# Designing a minibinder against the UPF0311 protein HNR25_004484

The target is HNR25_004484, a UPF0311 family protein from Actinomycetes. The sequence used here may be one domain of it.

Target sequence: MPLTLEYAFTVTVELGEPREVGTTYAGFRRVIPIAGGTVDGPALTGEVLPGGADWNLVRPDGAVHVWARYEIRSADGAVITVVNEGLADPAGPPGGGAARACPTHPVFEVPEGGPTWLNTAFFAGRLSLPTEPGDPVAVDVHRILAQ

The binding site combines β-strands with neighboring loops, several of them rich in proline. The binder has 65 residues and meets this surface with two helices and the loop between them.

Starting binder: MTKEERLADLRQRLRYAYAGYAVPNGLVPPESLTPEELEEEDAWYAESRALIEELKAEIAAVEAE

None of these binders has been made or assayed, so every structure and every effect on binding is a prediction.

At the start, the binder's first helix lies against the target stretch from Thr12 to Pro18, where binder Arg15 forms a salt bridge with target Glu14. The connecting loop reaches target Ala98, and the second helix rests on target Pro133. Mutations always refer to the binder.

## Round 1: E47F + L51A

The E47F + L51A variant is predicted to bind worse than the starting design. Glu47 and Leu51, on the binder's second helix, both lie against target Pro133. Phenylalanine adds bulk and alanine removes it, which may spoil the fit around the proline ring, but the variant has no reliable modelled position to confirm this.

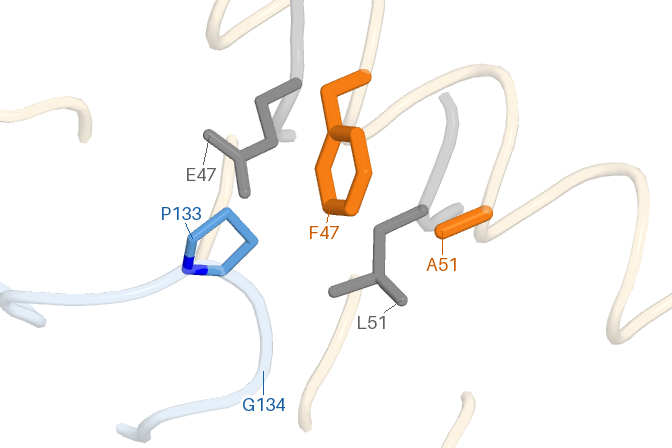
E47F + L51A near target Pro133 and Gly134, with old side chains in gray, new ones in orange and target residues in blue. Each close-up shows one of several predicted models, with close polar atoms joined by dashes; the discussion ignores those that don't recur across predictions.

## Round 2: V23M

V23M outperforms the starting design in silico. Valine, in the first helix, touches target Leu129, while the longer, flexible methionine also reaches target Ile32, probably covering more hydrophobic surface. Elsewhere, binder Ser32 gains a hydrogen bond to the backbone of target Pro90, and the second helix picks up contacts with target Gly96 and Ala98. Met23 is carried forward.

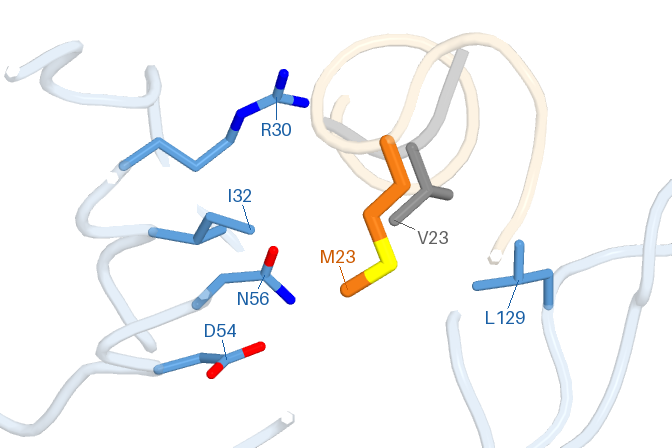
V23M among target Arg30, Ile32, Asp54, Asn56 and Leu129.

## Round 3: A19K + S32A + L33N

With A19K + S32A + L33N, the binder is predicted to bind far worse than the best design so far, and its placement becomes uncertain. Binder Ala19 sits against target Pro130 and Pro136, where a long, charged lysine may not fit. In the binder's loop, Ala32 lacks the hydroxyl that bonded to target Pro90, and polar Asn33 replaces a leucine touching target Ala98. Any of these could contribute.

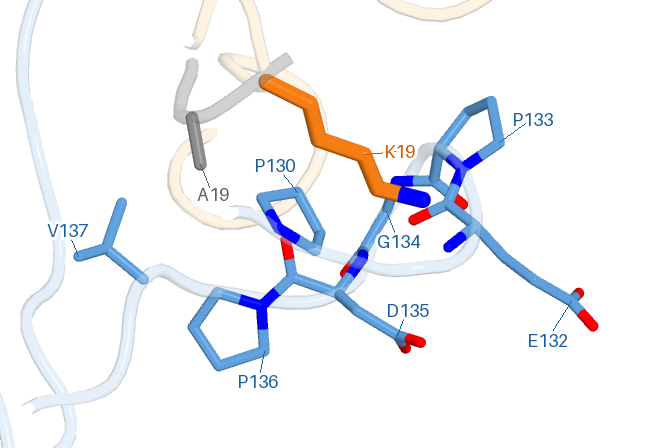
A19K, overlaid on the earlier design's pose, near target Pro130, Pro136 and Val137.

## Round 4: Y18H + M23G

Y18H + M23G underperforms by a wide margin in silico, with no dependable docked structure. Binder Tyr18 covers target Leu15 through Pro18, and histidine offers a smaller, more polar ring. Glycine removes the side chain that reached target Ile32 and Leu129, and it tends to destabilize helices. Both changes plausibly cost packing.

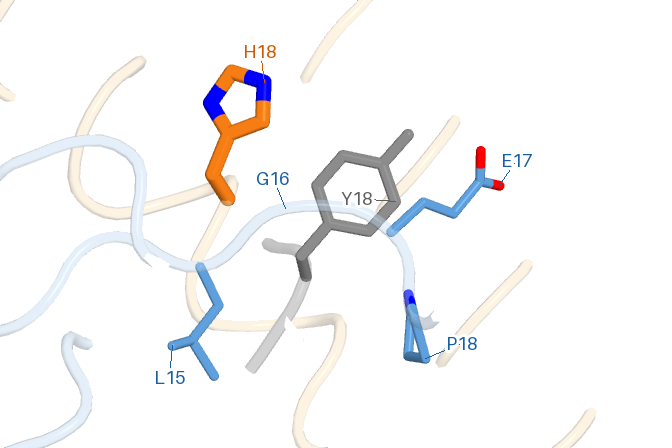
Y18H beside target Leu15, Gly16, Glu17 and Pro18.

## Round 5: L33F

L33F is predicted to bind worse. Phenylalanine touches target Ala98 as leucine does, but the neighboring contacts gained in round 2 disappear, including the hydrogen bond from binder Ser32. The rigid ring may disturb how the binder's loop settles.

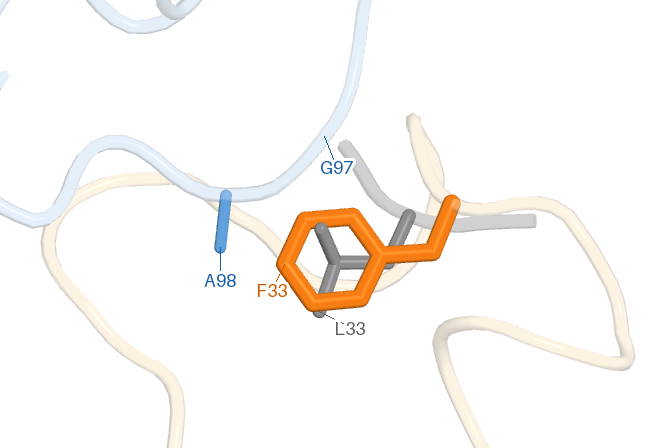
L33F next to target Gly97 and Ala98.

## Round 6: A17R + M23L

In silico, A17R + M23L underperforms heavily and cannot be placed with confidence. Binder Ala17 only grazes target Gly134, and arginine brings bulk and charge to that spot. Leucine keeps position 23 hydrophobic but may lack methionine's reach toward target Ile32. The two effects cannot be separated.

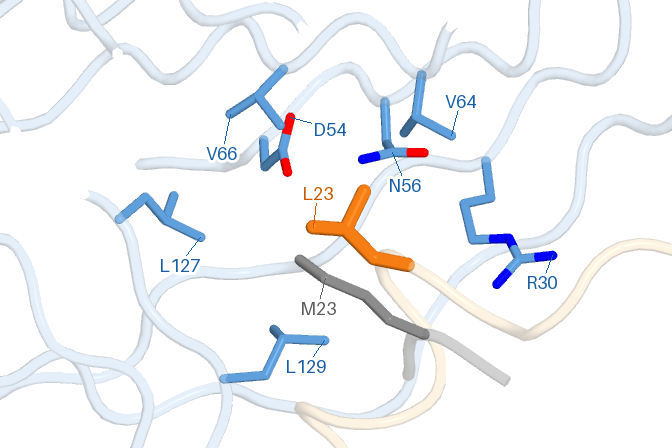
M23L, overlaid on the earlier design's pose, near target Val64, Val66, Leu127 and Leu129.

## Round 7: Y18W + P29R + T34S

The Y18W + P29R + T34S variant is predicted to bind better than the best design so far. Tryptophan covers the same target stretch as tyrosine, Leu15 through Pro18, with a larger ring. In the binder's loop, Arg29 gives up proline's contact with target Gly62, and position 34 has no lasting target contact before or after.

Binder Tyr21 leaves target Pro18 and hydrogen-bonds through its backbone to target Arg30. Binder Val28 gains target Val58, while binder Leu27 loses target Ala99. The broader ring is an appealing explanation, but a rearranged loop could matter as much. All three mutations are kept.

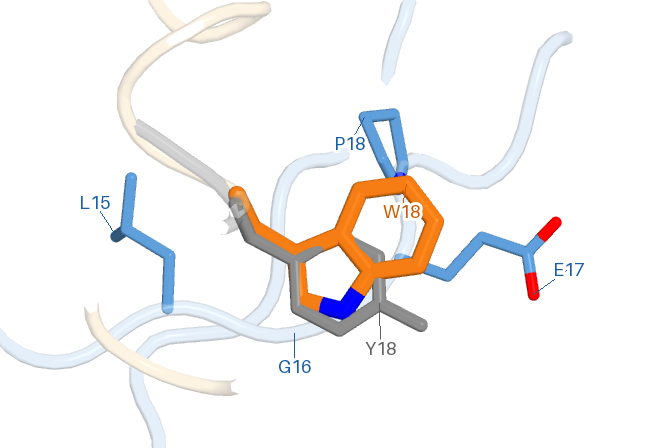
Y18W against target Leu15, Gly16, Glu17 and Pro18.

## Round 8: Y21K + A22V + P30L

Y21K + A22V + P30L is predicted to bind much worse. Binder positions 21 and 22 lose their backbone hydrogen bonds to target Arg30. Val22 instead touches target Pro18 and Ile32, and Leu30 adds target Pro90 to proline's contact with target Ala91. The binder shifts, however, and its Ala19 leaves target Pro136. The larger side chains may be displacing the helix.

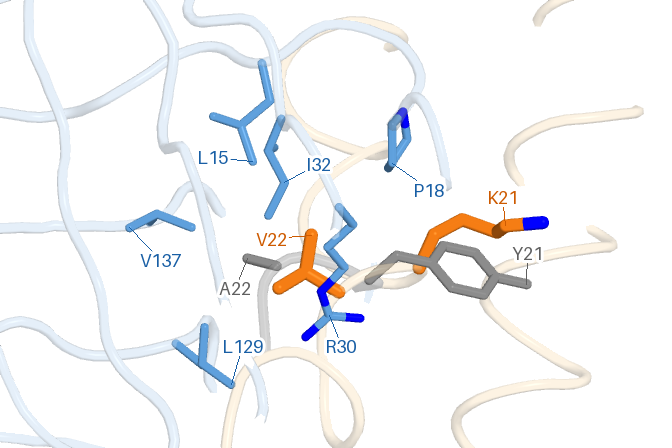
A22V and Y21K near target Pro18, Arg30 and Ile32.

## Round 9: R15E + A19R

R15E + A19R underperforms severely in silico, leaving the binding mode unresolved. Binder Arg15 pairs with target Glu14, so glutamate would turn an attraction into a repulsion. Arginine at binder position 19 may also crowd the nonpolar patch of target Pro130, Pro136 and Val137.

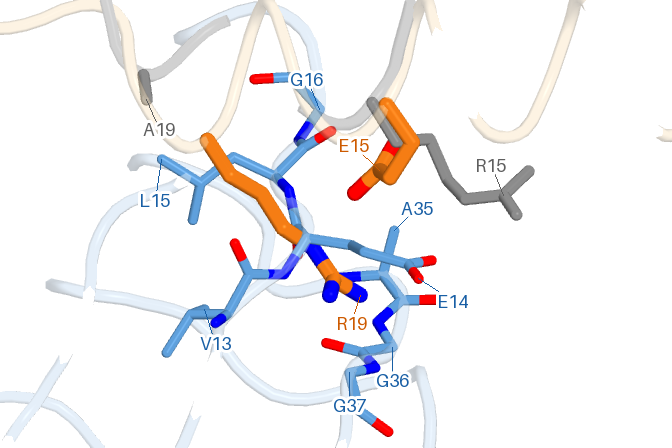
A19R and R15E, overlaid on the earlier design's pose, near target Glu14, Leu15 and Ala35.

## Round 10: R15H + Y16F + E58Q

R15H + Y16F + E58Q is predicted to bind about as well as the best design so far, which stays unchanged. Binder His15 loses the salt bridge, but it still touches target Glu14 and Ala35, keeps the backbone pairing with target Leu15 and adds a hydrogen bond to that backbone. Phe16 preserves tyrosine's contacts with target Thr12, Glu14 and Pro136, and binder position 58 remains off the interface. In this combination, both the salt bridge and the tyrosine hydroxyl appear dispensable.

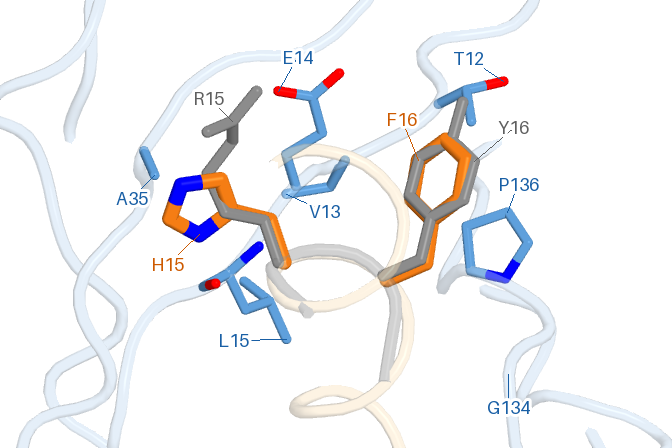
Y16F and R15H near target Thr12, Glu14, Leu15, Ala35 and Pro136.

## Round 11: Y16I + V28A

The Y16I + V28A variant underperforms in silico. Isoleucine keeps target Glu14 and Pro136 but trades target Thr12 for Asp135. In the binder's loop, Val28 rests on target Val58 and Pro90, whereas alanine merely brushes target Gly62. The binder shifts and loses the bond from its Tyr21 to target Arg30, perhaps because the smaller side chains support it less well.

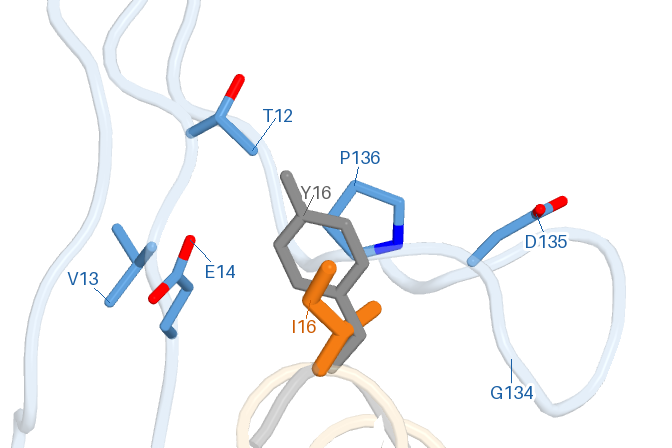
Y16I near target Thr12, Glu14, Asp135 and Pro136.

## Round 12: R15H + Y16Q + S48A

R15H + Y16Q + S48A is predicted to bind far worse. His15 again lacks the salt bridge, and this time makes no extra hydrogen bond. Gln16 hydrogen-bonds to target Glu14 but loses target Thr12 and Pro136, while binder position 48 skims target Pro133 as before. Since histidine is tolerated in round 10, suspicion falls on the missing ring at position 16, although that change is not isolated.

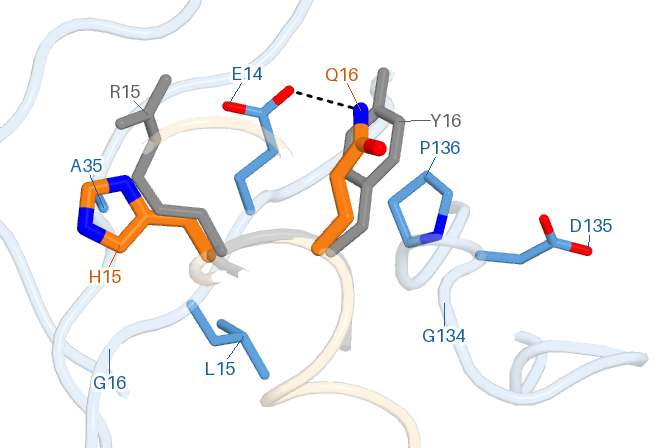
Y16Q and R15H near target Glu14, Leu15, Ala35 and Pro136.

## Round 13: Y21R + P30A + E37L

Y21R + P30A + E37L underperforms markedly in silico. Binder Arg21 keeps the backbone hydrogen bond to target Arg30, though it adds positive charge near that residue. Binder Ala30 loses proline's contact with target Ala91, and binder Val28 leaves target Val58. Leu37, in the second helix, still touches target Gly97 but cannot hydrogen-bond to it as glutamate does. These losses may add up.

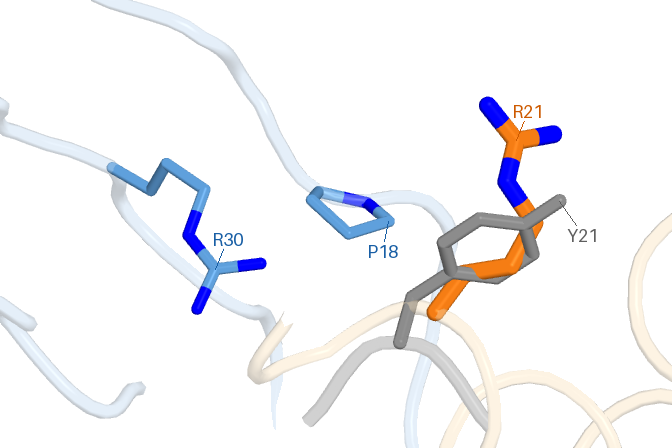
Y21R near target Pro18 and Arg30.

## Round 14: R15E + L51F

For R15E + L51F, predicted binding is far worse and no trustworthy pose emerges. As in round 9, glutamate would face target Glu14, so charge repulsion is a plausible shared cause. Replacing binder Leu51 with a bulkier ring may also upset the fit against target Pro133.

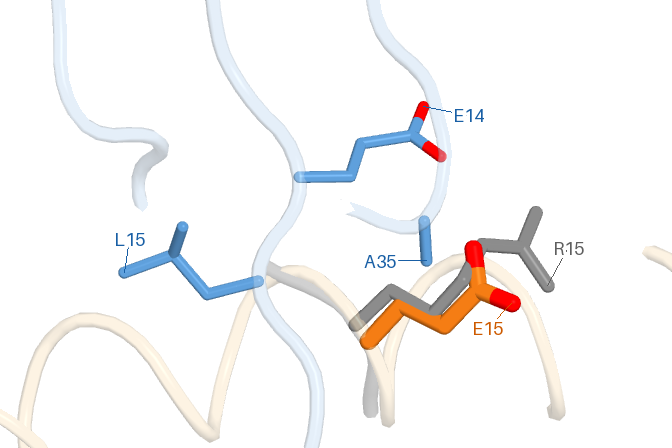
R15E beside target Glu14, Leu15 and Ala35.

## Round 15: G26A

G26A is predicted to bind worse. Glycine, late in the first helix, makes no persistent contact, while alanine lightly touches target Arg30, Asn56 and Val64. The binder shifts, gaining contacts with target Pro18, Ala101 and Leu129, but its Tyr21 loses target Arg30 and its Val28 loses target Val58. Even a methyl group seems enough to reseat the binder, here at a net cost.

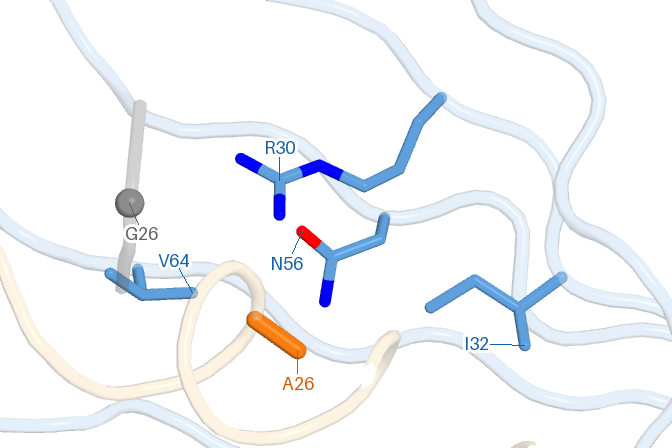
G26A, with the old binder overlaid on the new pose, near target Arg30, Ile32, Asn56 and Val64.

## Round 16: P30S

P30S underperforms in silico. Serine loses proline's contact with target Ala91, and binder Val28 again leaves target Val58, as in round 13. Proline's ring probably both supplies packing and holds the binder's loop in shape.

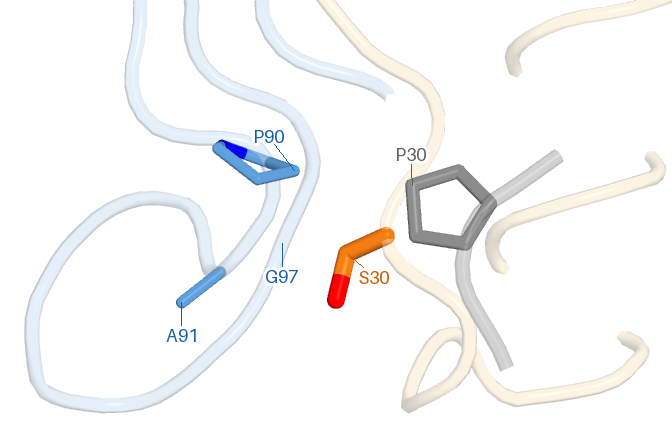
P30S near target Pro90, Ala91 and Gly97.

## Round 17: P24R + G26A

P24R + G26A is predicted to bind better than the best design so far. Binder Pro24 rests on target Val58 and Val64, whereas arginine lies along target Leu129 and hydrogen-bonds to the backbone of target Pro130. Ala26 again makes only light contacts. As the binder shifts, its Ala19 moves from target Pro130 and Pro136 to Leu15, its Trp18 releases that leucine, and its Ala22 gains target Pro18.

Because G26A alone is unfavorable, P24R appears to make the difference, perhaps by anchoring the shifted helix. Whether it would help without Ala26 is untested. Both mutations are carried forward.

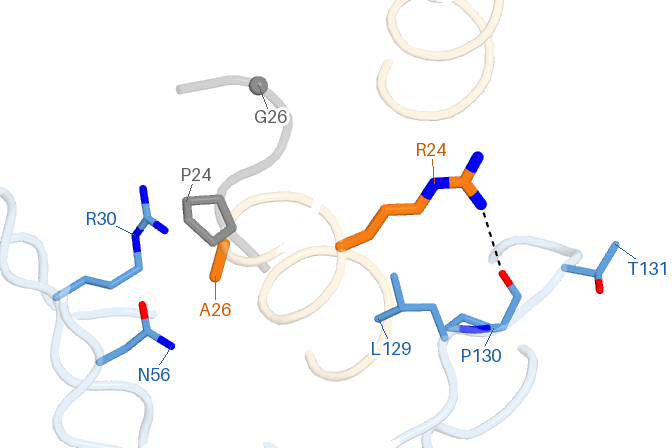
P24R and G26A, with the old binder overlaid on the new pose, near target Arg30, Asn56, Leu129 and Pro130.

## Round 18: W18N + S32M

W18N + S32M is predicted to bind much worse. Tryptophan spans target Gly16, Glu17 and Pro18, but the small, polar asparagine only grazes target Leu15. Binder Arg15 also loses its backbone pairing and its contact with target Ala35, and binder Arg24 approaches the like charge of target Arg100. Met32 settles against target Pro90, where serine was marginal, but apparently cannot compensate.

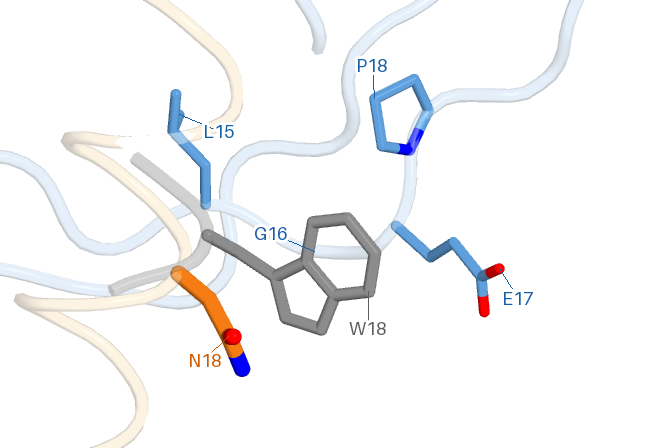
W18N beside target Leu15, Gly16, Glu17 and Pro18.

## What this target wants from a binder

The best design is that of round 17, carrying Y18W + V23M + P24R + G26A + P29R + T34S. It is predicted to bind far better than the starting design, and its interface is modelled with confidence.

Final binder: MTKEERLADLRQRLRYAWAGYAMRNALVRPESLSPEELEEEDAWYAESRALIEELKAEIAAVEAE

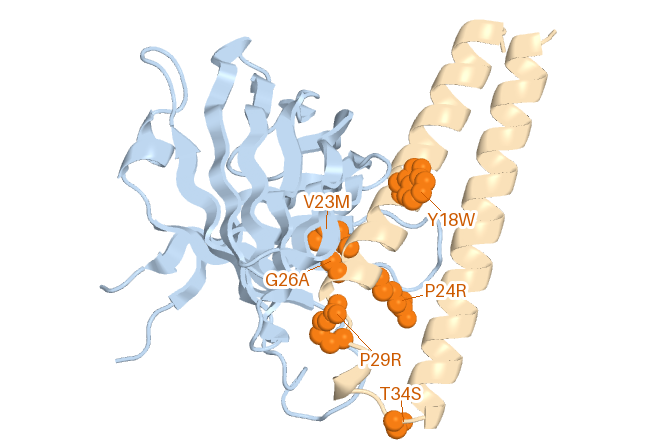
The final complex, with the target in pale blue, the binder in pale orange and the side chains that differ from the start as orange spheres.

The first helix carries most of the interface. At binder position 15, the predictions favor arginine, which pairs with target Glu14, and tolerate histidine in one combination. They favor an aromatic ring at position 16 against target Thr12 and Pro136, a large ring at 18 over target Gly16 to Pro18, and small alanines at 19 and 22. Position 23 suits a long hydrophobic side chain, with methionine ending up against target Leu15, Leu127 and Val137. Arg24 is favored in the company of Ala26, and binder Leu27 adds packing on target Val64, Cys102 and Leu129.

In the binder's loop, the predictions favor keeping Pro30 and Leu33. On its second helix, Trp44, Glu47, Ser48 and Leu51 gather around target Pro133, and no variant that alters this group improves predicted binding.

The changes to avoid are L33F, P30S and G26A on its own. Glutamate at 15, long basic residues at 19, and loss of the large rings at 16 or 18 also look unfavorable, although each appears only alongside other mutations.